The target is a glutaredoxin from Alteromonadales, or possibly one domain of it, and the binder is a nanobody. Structures and binding effects alike are computed rather than measured, and may be mistaken.

Target sequence: MNKTPTQEDSLTLYHFVGCPFCTIAISPIKKLNLNVEMRDTMQNPQYRAELVKAMGRGTVPVLKIVAKDGTEKWLPESRDIAKYLEQKYG

Starting nanobody: QVQLVESGGGLVQPGGSLRLSCAASGSISHKFRVGWYRQAPGEQRESVASMKLNVATTYADSVKGRFTISRDNAKNTVALQMNSLKPEDTAVYYCHALFRDGDGAADYWGQGTQVTVSS

Predicted complex (target, then binder):
Amino acid sequence: MNKTPTQEDSLTLYHFVGCPFCTIAISPIKKLNLNVEMRDTMQNPQYRAELVKAMGRGTVPVLKIVAKDGTEKWLPESRDIAKYLEQKYG
Amino acid sequence: QVQLVESGGGLVQPGGSLRLSCAASGSISHKFRVGWYRQAPGEQRESVASMKLNVATTYADSVKGRFTISRDNAKNTVALQMNSLKPEDTAVYYCHALFRDGDGAADYWGQGTQVTVSS
């Protein structure tokens, strides 16, 4: 995916291959051609540990949003992630 | 919190059979994928069999025709029937489940049960 001129935030999606809820979040990423780092929590125990530390549970998908000033936001729930991406970048 | 407990492992001779069982402490009606993985010493953990919503099953090529995954919703259990066992089936076998959690999925692993196939 190519970076767009309007994407200033660093985006990371915690997911795993085969997760149907993750597909809901991935759809707008593809549609809007966003630059998102994909972290598979089933294949990578360290990514699962990061997610659990941040969220208190290993539920995916979760979008990690890092602003230019370094402020972090962790957004759970596949439909909320899709809505956020559409509203901000759509 | 969901807990998964495996049972049924042990020592068996080549050609023998074992039946593994996985019991869940939480609501099993919310599980949408359950499966069995195994890991031999020095090897990566590999998928053995999985079952999605009682509709589709998949098996590793190495166990196809010999292993059968089944689900008993009334007892909140998932079983792996292992027939015609071979020394290369020796491994720790893990139960794995995916649960719906809001608009997401959570996964849980059991502690594992040892299966040893030896003369």

Numbering runs sequentially along each chain, without an antibody scheme. The target's site includes a hydrophobic patch (F16, P20, F21, M42), a loop from R57 to P61, and polar residues such as R48, E77, S78 and R79. Every mutation is in the nanobody, and each mutant is compared with the template, the best design so far.

Problem: What does D to Y at position 101, in CDR3, do?

Solution: It is predicted to be damaging. Aspartate forms a salt bridge with target R57 and a hydrogen bond with T59, whereas tyrosine only rests against R57. Binder H96 also loses target M42. The ring seems a poor substitute for the polar contacts.

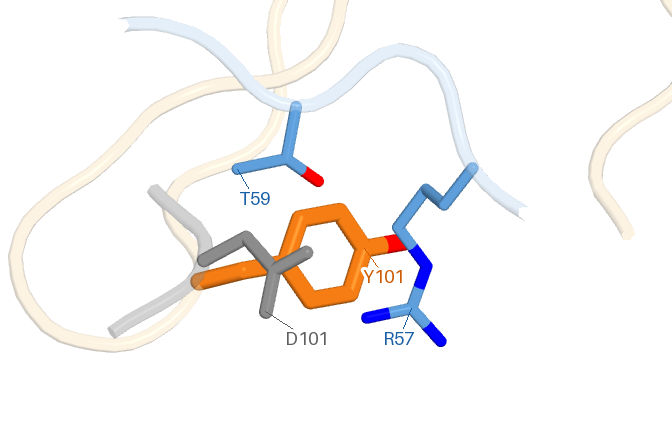
D to Y at position 101 beside target R57 and T59, with the old side chain gray, the new one orange and the target blue. Only one of the repeated predictions is pictured each time, with dashes for its possible hydrogen bonds; the discussion ignores those that don't recur across predictions.

Problem: How do D to K at position 103 and G to S at position 104 fare?

Solution: This CDR3 pair is predicted to be severely damaging, with no reliable binding arrangement. Lysine puts a positive charge where aspartate pairs with target R79, a plausible but unisolated cause.

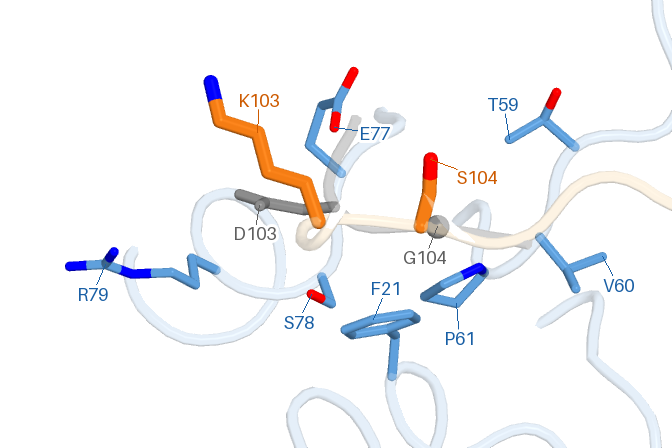
D to K at position 103 and G to S at position 104, near target E77, S78 and R79.

Problem: What about D to F at position 103 alone?

Solution: The prediction is that it is damaging. Phenylalanine keeps the backbone hydrogen bonds to target E77 and S78 and lies against F21 and R79. However, the R79 salt bridge disappears and binder A105 loses target F21. The bridge apparently outweighs aspartate's unfavorable closeness to target E77.

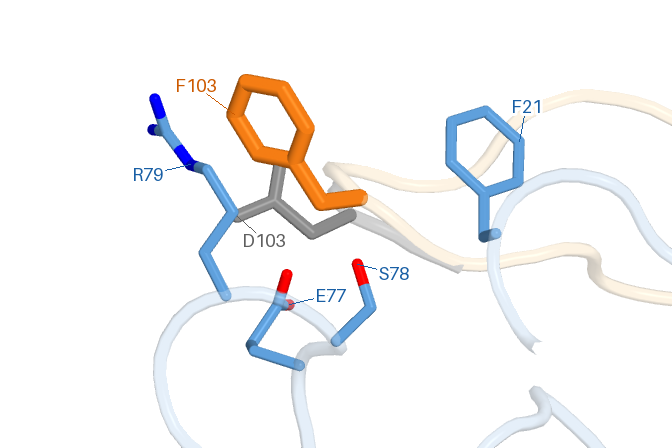
D to F at position 103, with target F21, E77, S78 and R79.

Problem: Consider R to I at position 100 with G to R at position 104. What follows?

Solution: The mutant is predicted to be severely damaging and cannot be placed with confidence. In the template, R100 lies against target F21, while G104 skims F21, T59 to P61, and E77. Arginine may not fit there, though either mutation could be responsible.

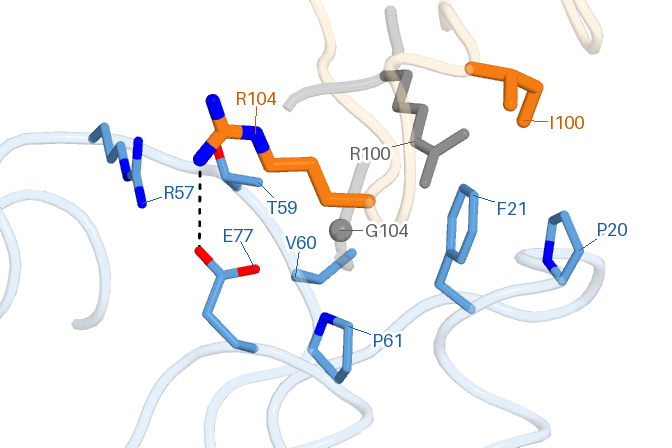
R to I at position 100 and G to R at position 104, near target F21, V60 and E77.

Problem: How does the nanobody take F to Y at position 32, G to P at position 104 and A to L at position 106?

Solution: Together they are predicted to be severely damaging, leaving the complex uncertain. F32, in CDR1, originally meets target F21, and A106 grazes T59. Proline's rigidity or leucine's bulk could disturb CDR3.

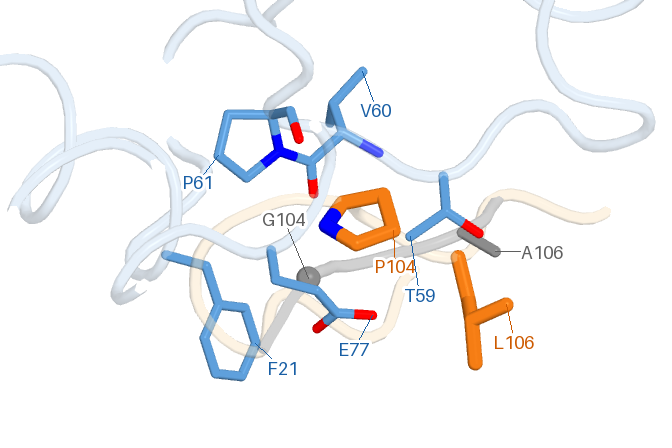
G to P at position 104 and A to L at position 106, overlaid on the template's pose near target T59 and V60.

Problem: What results from F to I at position 32, L to G at position 98 and D to Y at position 107?

Solution: A damaging effect is predicted. Isoleucine hardly reaches target F21, and glycine gives up leucine's contact with F16. Tyrosine meets target F16 and M42 but sacrifices the R48 salt bridge. The new packing seems not to repay these losses.

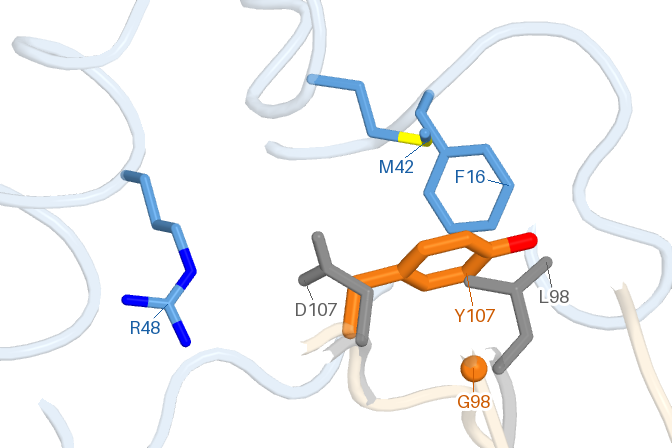
D to Y at position 107 and L to G at position 98, with target F16, M42 and R48.

Problem: How do R to K at position 33, G to D at position 102 and D to P at position 103 perform?

Solution: They are predicted to be severely damaging, and no dependable complex emerges. R33 and G102 only brush the target. Proline lacks both the charge that pairs with target R79 and a backbone NH, making it a reasonable suspect.

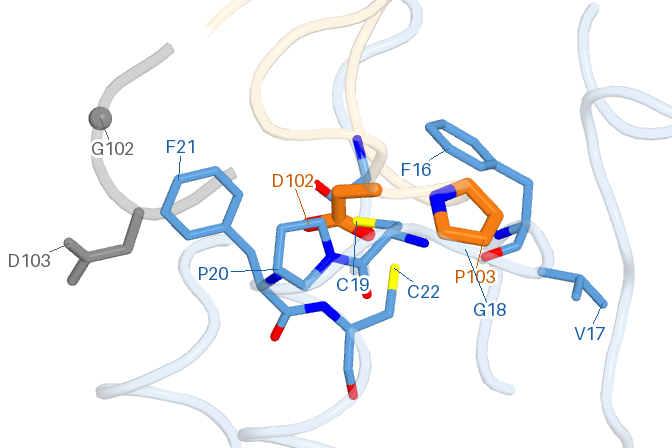
D to P at position 103 and G to D at position 102, overlaid on the template's pose with target C19, P20 and F21.

Problem: What happens with H to P at position 96, D to W at position 101 and D to N at position 107?

Solution: The predicted effect is severely damaging, with no trustworthy placement. The mutant removes the charges that pair with target R57 and R48, along with the histidine touching M42. Any of these could contribute.

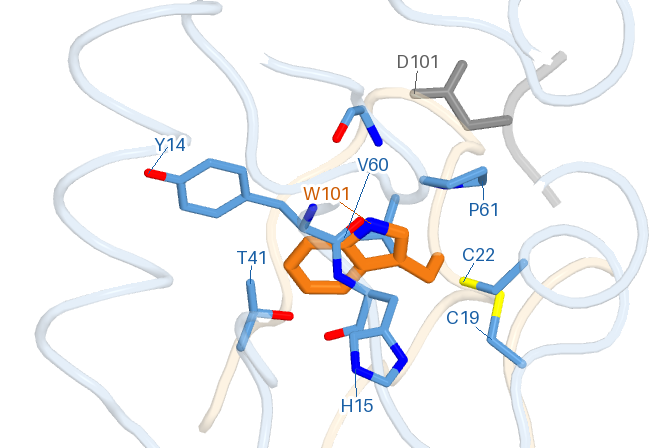
D to W at position 101, overlaid on the template's pose with target C19, V60 and P61.

Problem: What do F to L at position 32 and L to I at position 98 do?

Solution: They are predicted to be advantageous, and both enter the template. Position 32 shifts from target F21 to P20, isoleucine retains F16, and binder D107 gains packing against target F16 and M42. The pair may fit the hydrophobic patch more closely.

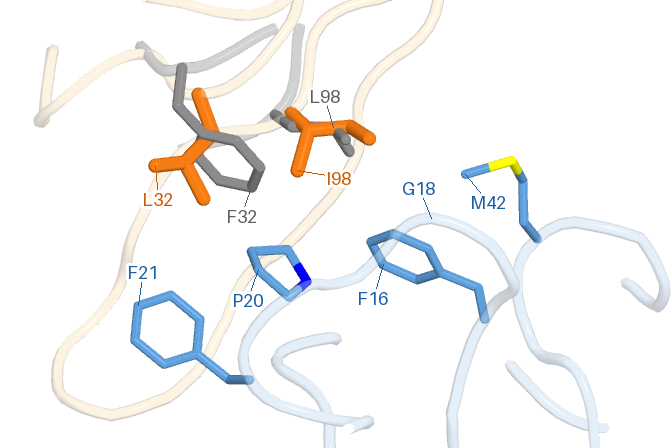
F to L at position 32 and L to I at position 98, with target F16, P20 and F21.

Problem: How do R to L at position 100, D to Y at position 101 and G to S at position 104 fare?

Solution: The combination is predicted to be damaging. Leucine loosens the contact with target F21, and tyrosine again forfeits the polar bonds to R57 and T59. Serine, like glycine, makes only glancing contacts, so the other mutations are likelier causes.

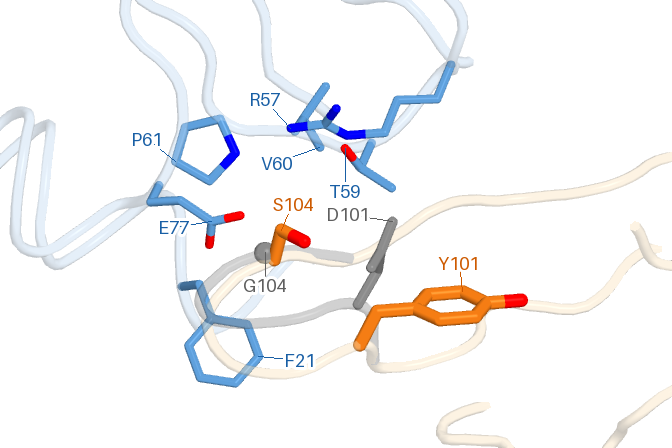
G to S at position 104 and D to Y at position 101, near target R57, T59 and E77.

Problem: What comes of K to Y at position 52, in CDR2, with D to A at position 107?

Solution: This mutant is predicted to be damaging. Neither residue at 52 touches the target consistently, and alanine meets target F16 and M42 as aspartate does. The contacts do not explain the decline.

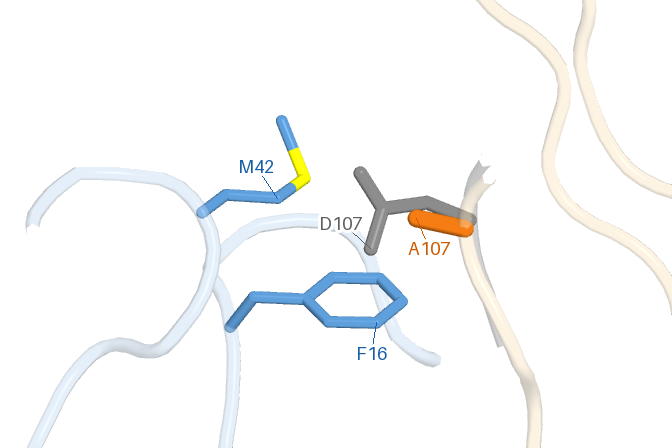
D to A at position 107, with target F16 and M42.

Problem: What about I to M at position 98, D to T at position 103 and D to G at position 107?

Solution: The set is predicted to be severely damaging, and its position on the target is unresolved. It alters residues that cover target F16 and M42 and removes the charge facing R79, perhaps weakening several footholds at once.

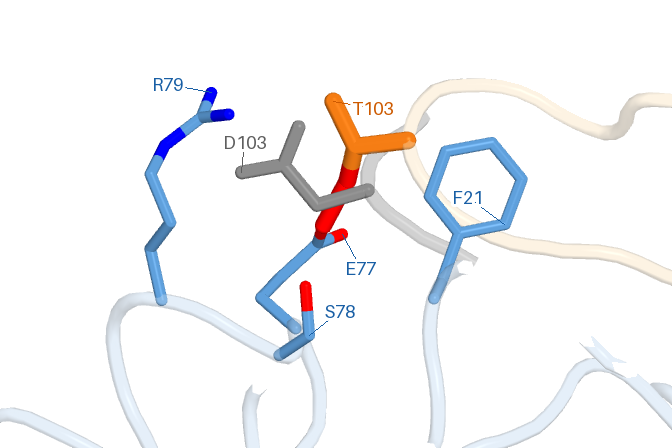
D to T at position 103, with target E77, S78 and R79.

Problem: How do K to Y at position 52, H to Y at position 96 and G to S at position 104 perform?

Solution: They are predicted to be advantageous, and all three are carried forward. Serine now hydrogen-bonds to target E77, Y96 keeps the M42 contact, and Y52 still makes no lasting contact. Framework Y37 and R45 reach target M42 and Q43, respectively. These gains seem to outweigh losses, including binder L32's contact with target P20 and D101's hydrogen bond to T59. The mutations at 52 and 104 also appear in damaging mutants, so context may matter.

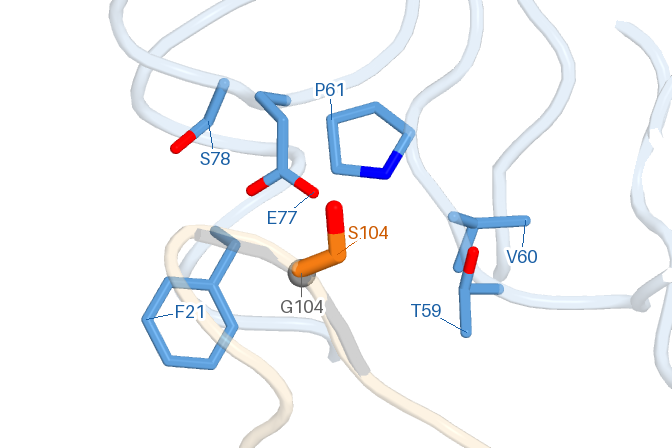
G to S at position 104, with target F21, V60, E77 and S78.

Problem: What does R to L at position 100 do by itself?

Solution: It is predicted to be severely damaging. Both side chains lie against target F21, and the CDR1 residues L32 and R33 even gain contacts. The contacts leave this large drop unexplained.

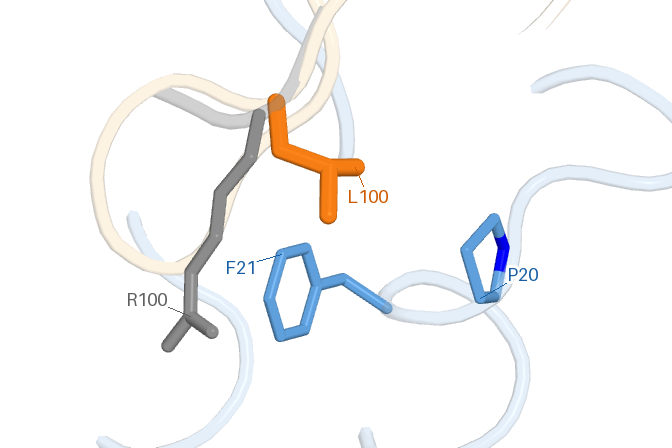
R to L at position 100, with target P20 and F21.

Problem: And D to A at position 107 by itself?

Solution: The mutation is predicted to be damaging. In this template, aspartate forms a salt bridge and a backbone hydrogen bond with target R48. Alanine trades them for packing on F16 and M42. Framework W109 gains contact with target R48, but the missing charge is probably the greater effect.

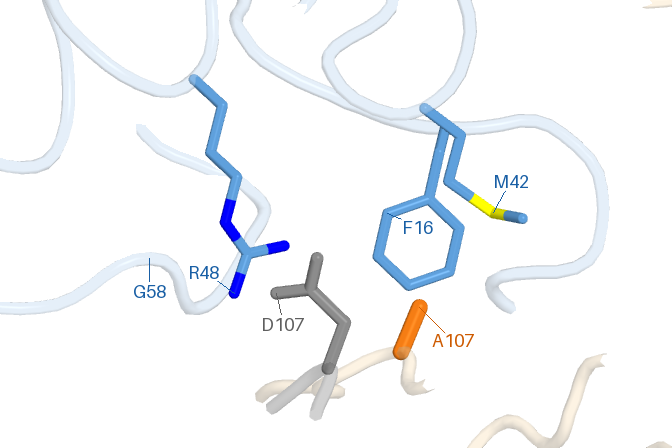
D to A at position 107, with target F16, M42 and R48.

Problem: What is the effect of R to A at position 100?

Solution: It is predicted to be tolerated, scarcely differing from the template, which stays. Alanine still touches target F21. Arginine's charge therefore seems dispensable, and leucine's failure may reflect its branched shape.

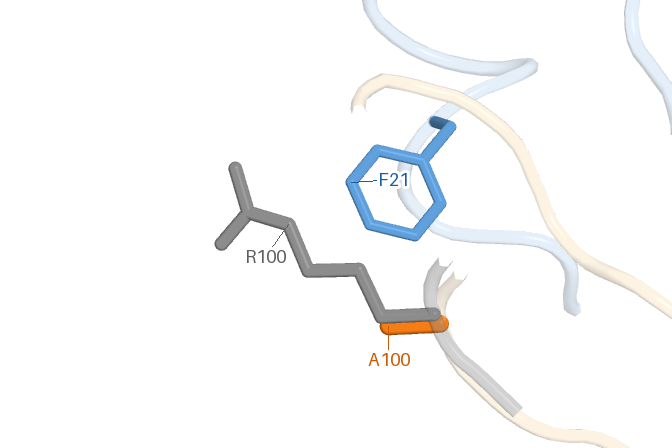
R to A at position 100, with target F21.

Problem: How do L to V at position 32, R to Y at position 33 and Y to F at position 52 fare?

Solution: The prediction is severely damaging, with no credible arrangement of the complex. In the template, L32 now meets target F21, and R33 hydrogen-bonds to the backbone of G18. Reshaping CDR1 may spoil this fit, but the cause is not isolated.

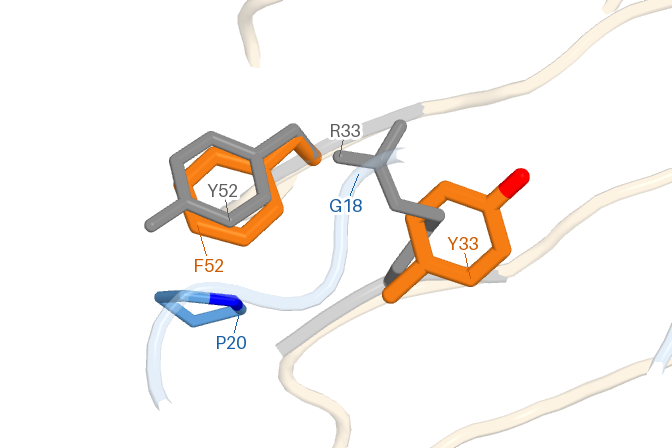
R to Y at position 33 and Y to F at position 52, overlaid on the template's pose near target G18 and P20.

Problem: What does R to P at position 33 do?

Solution: It is predicted to be advantageous and is kept. Proline exchanges the hydrogen bond to target G18 for packing against P20, which binder Y52 now reaches too. Although framework R45 loses its contacts with target Q43 and P45, a compact nonpolar ring appears to suit this spot.

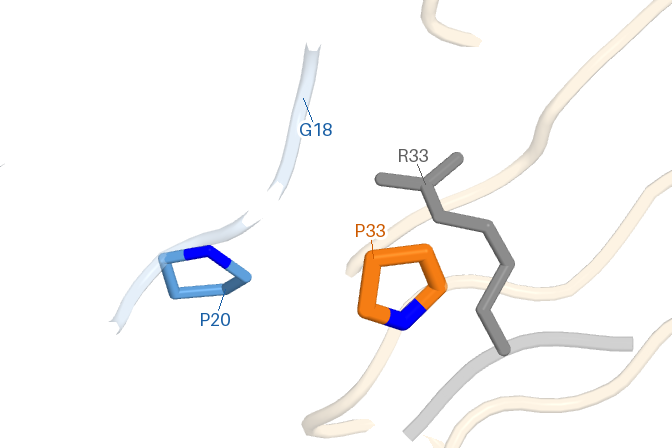
R to P at position 33, with target G18 and P20.

This last mutant is the best design, predicted to be far better than the start, with a confidently modelled interface. It carries L32, P33, Y52, Y96, I98 and S104.

Final nanobody: QVQLVESGGGLVQPGGSLRLSCAASGSISHKLPVGWYRQAPGEQRESVASMYLNVATTYADSVKGRFTISRDNAKNTVALQMNSLKPEDTAVYYCYAIFRDGDSAADYWGQGTQVTVSS

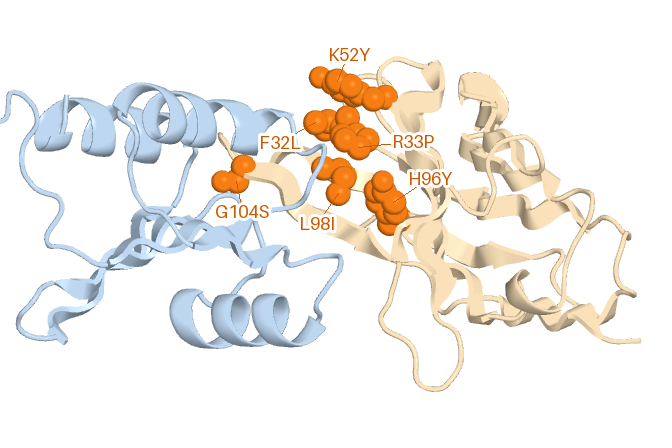
The whole final complex, with the target pale blue, the binder pale orange and side chains that differ from the start as orange spheres.

The predictions favor a binder that covers the target's hydrophobic patch with well-fitting nonpolar surfaces: L32 on target F21, P33 and Y52 on P20, I98 on F16, and Y37, Y96 and W109 on M42. Of the mutations kept, only proline at 33 is supported on its own.

They also favor aspartates at binder positions 103 and 107, facing target R79 and R48, and aspartate over tyrosine at 101, near R57 and T59. The backbones of binder D103 and A105 pair with target S78 and V60, while a small serine at 104 can reach E77. Position 100 accepts arginine or alanine. The changes to avoid are leucine at 100, loss of those aspartates and, less certainly, bulky or rigid residues at 104.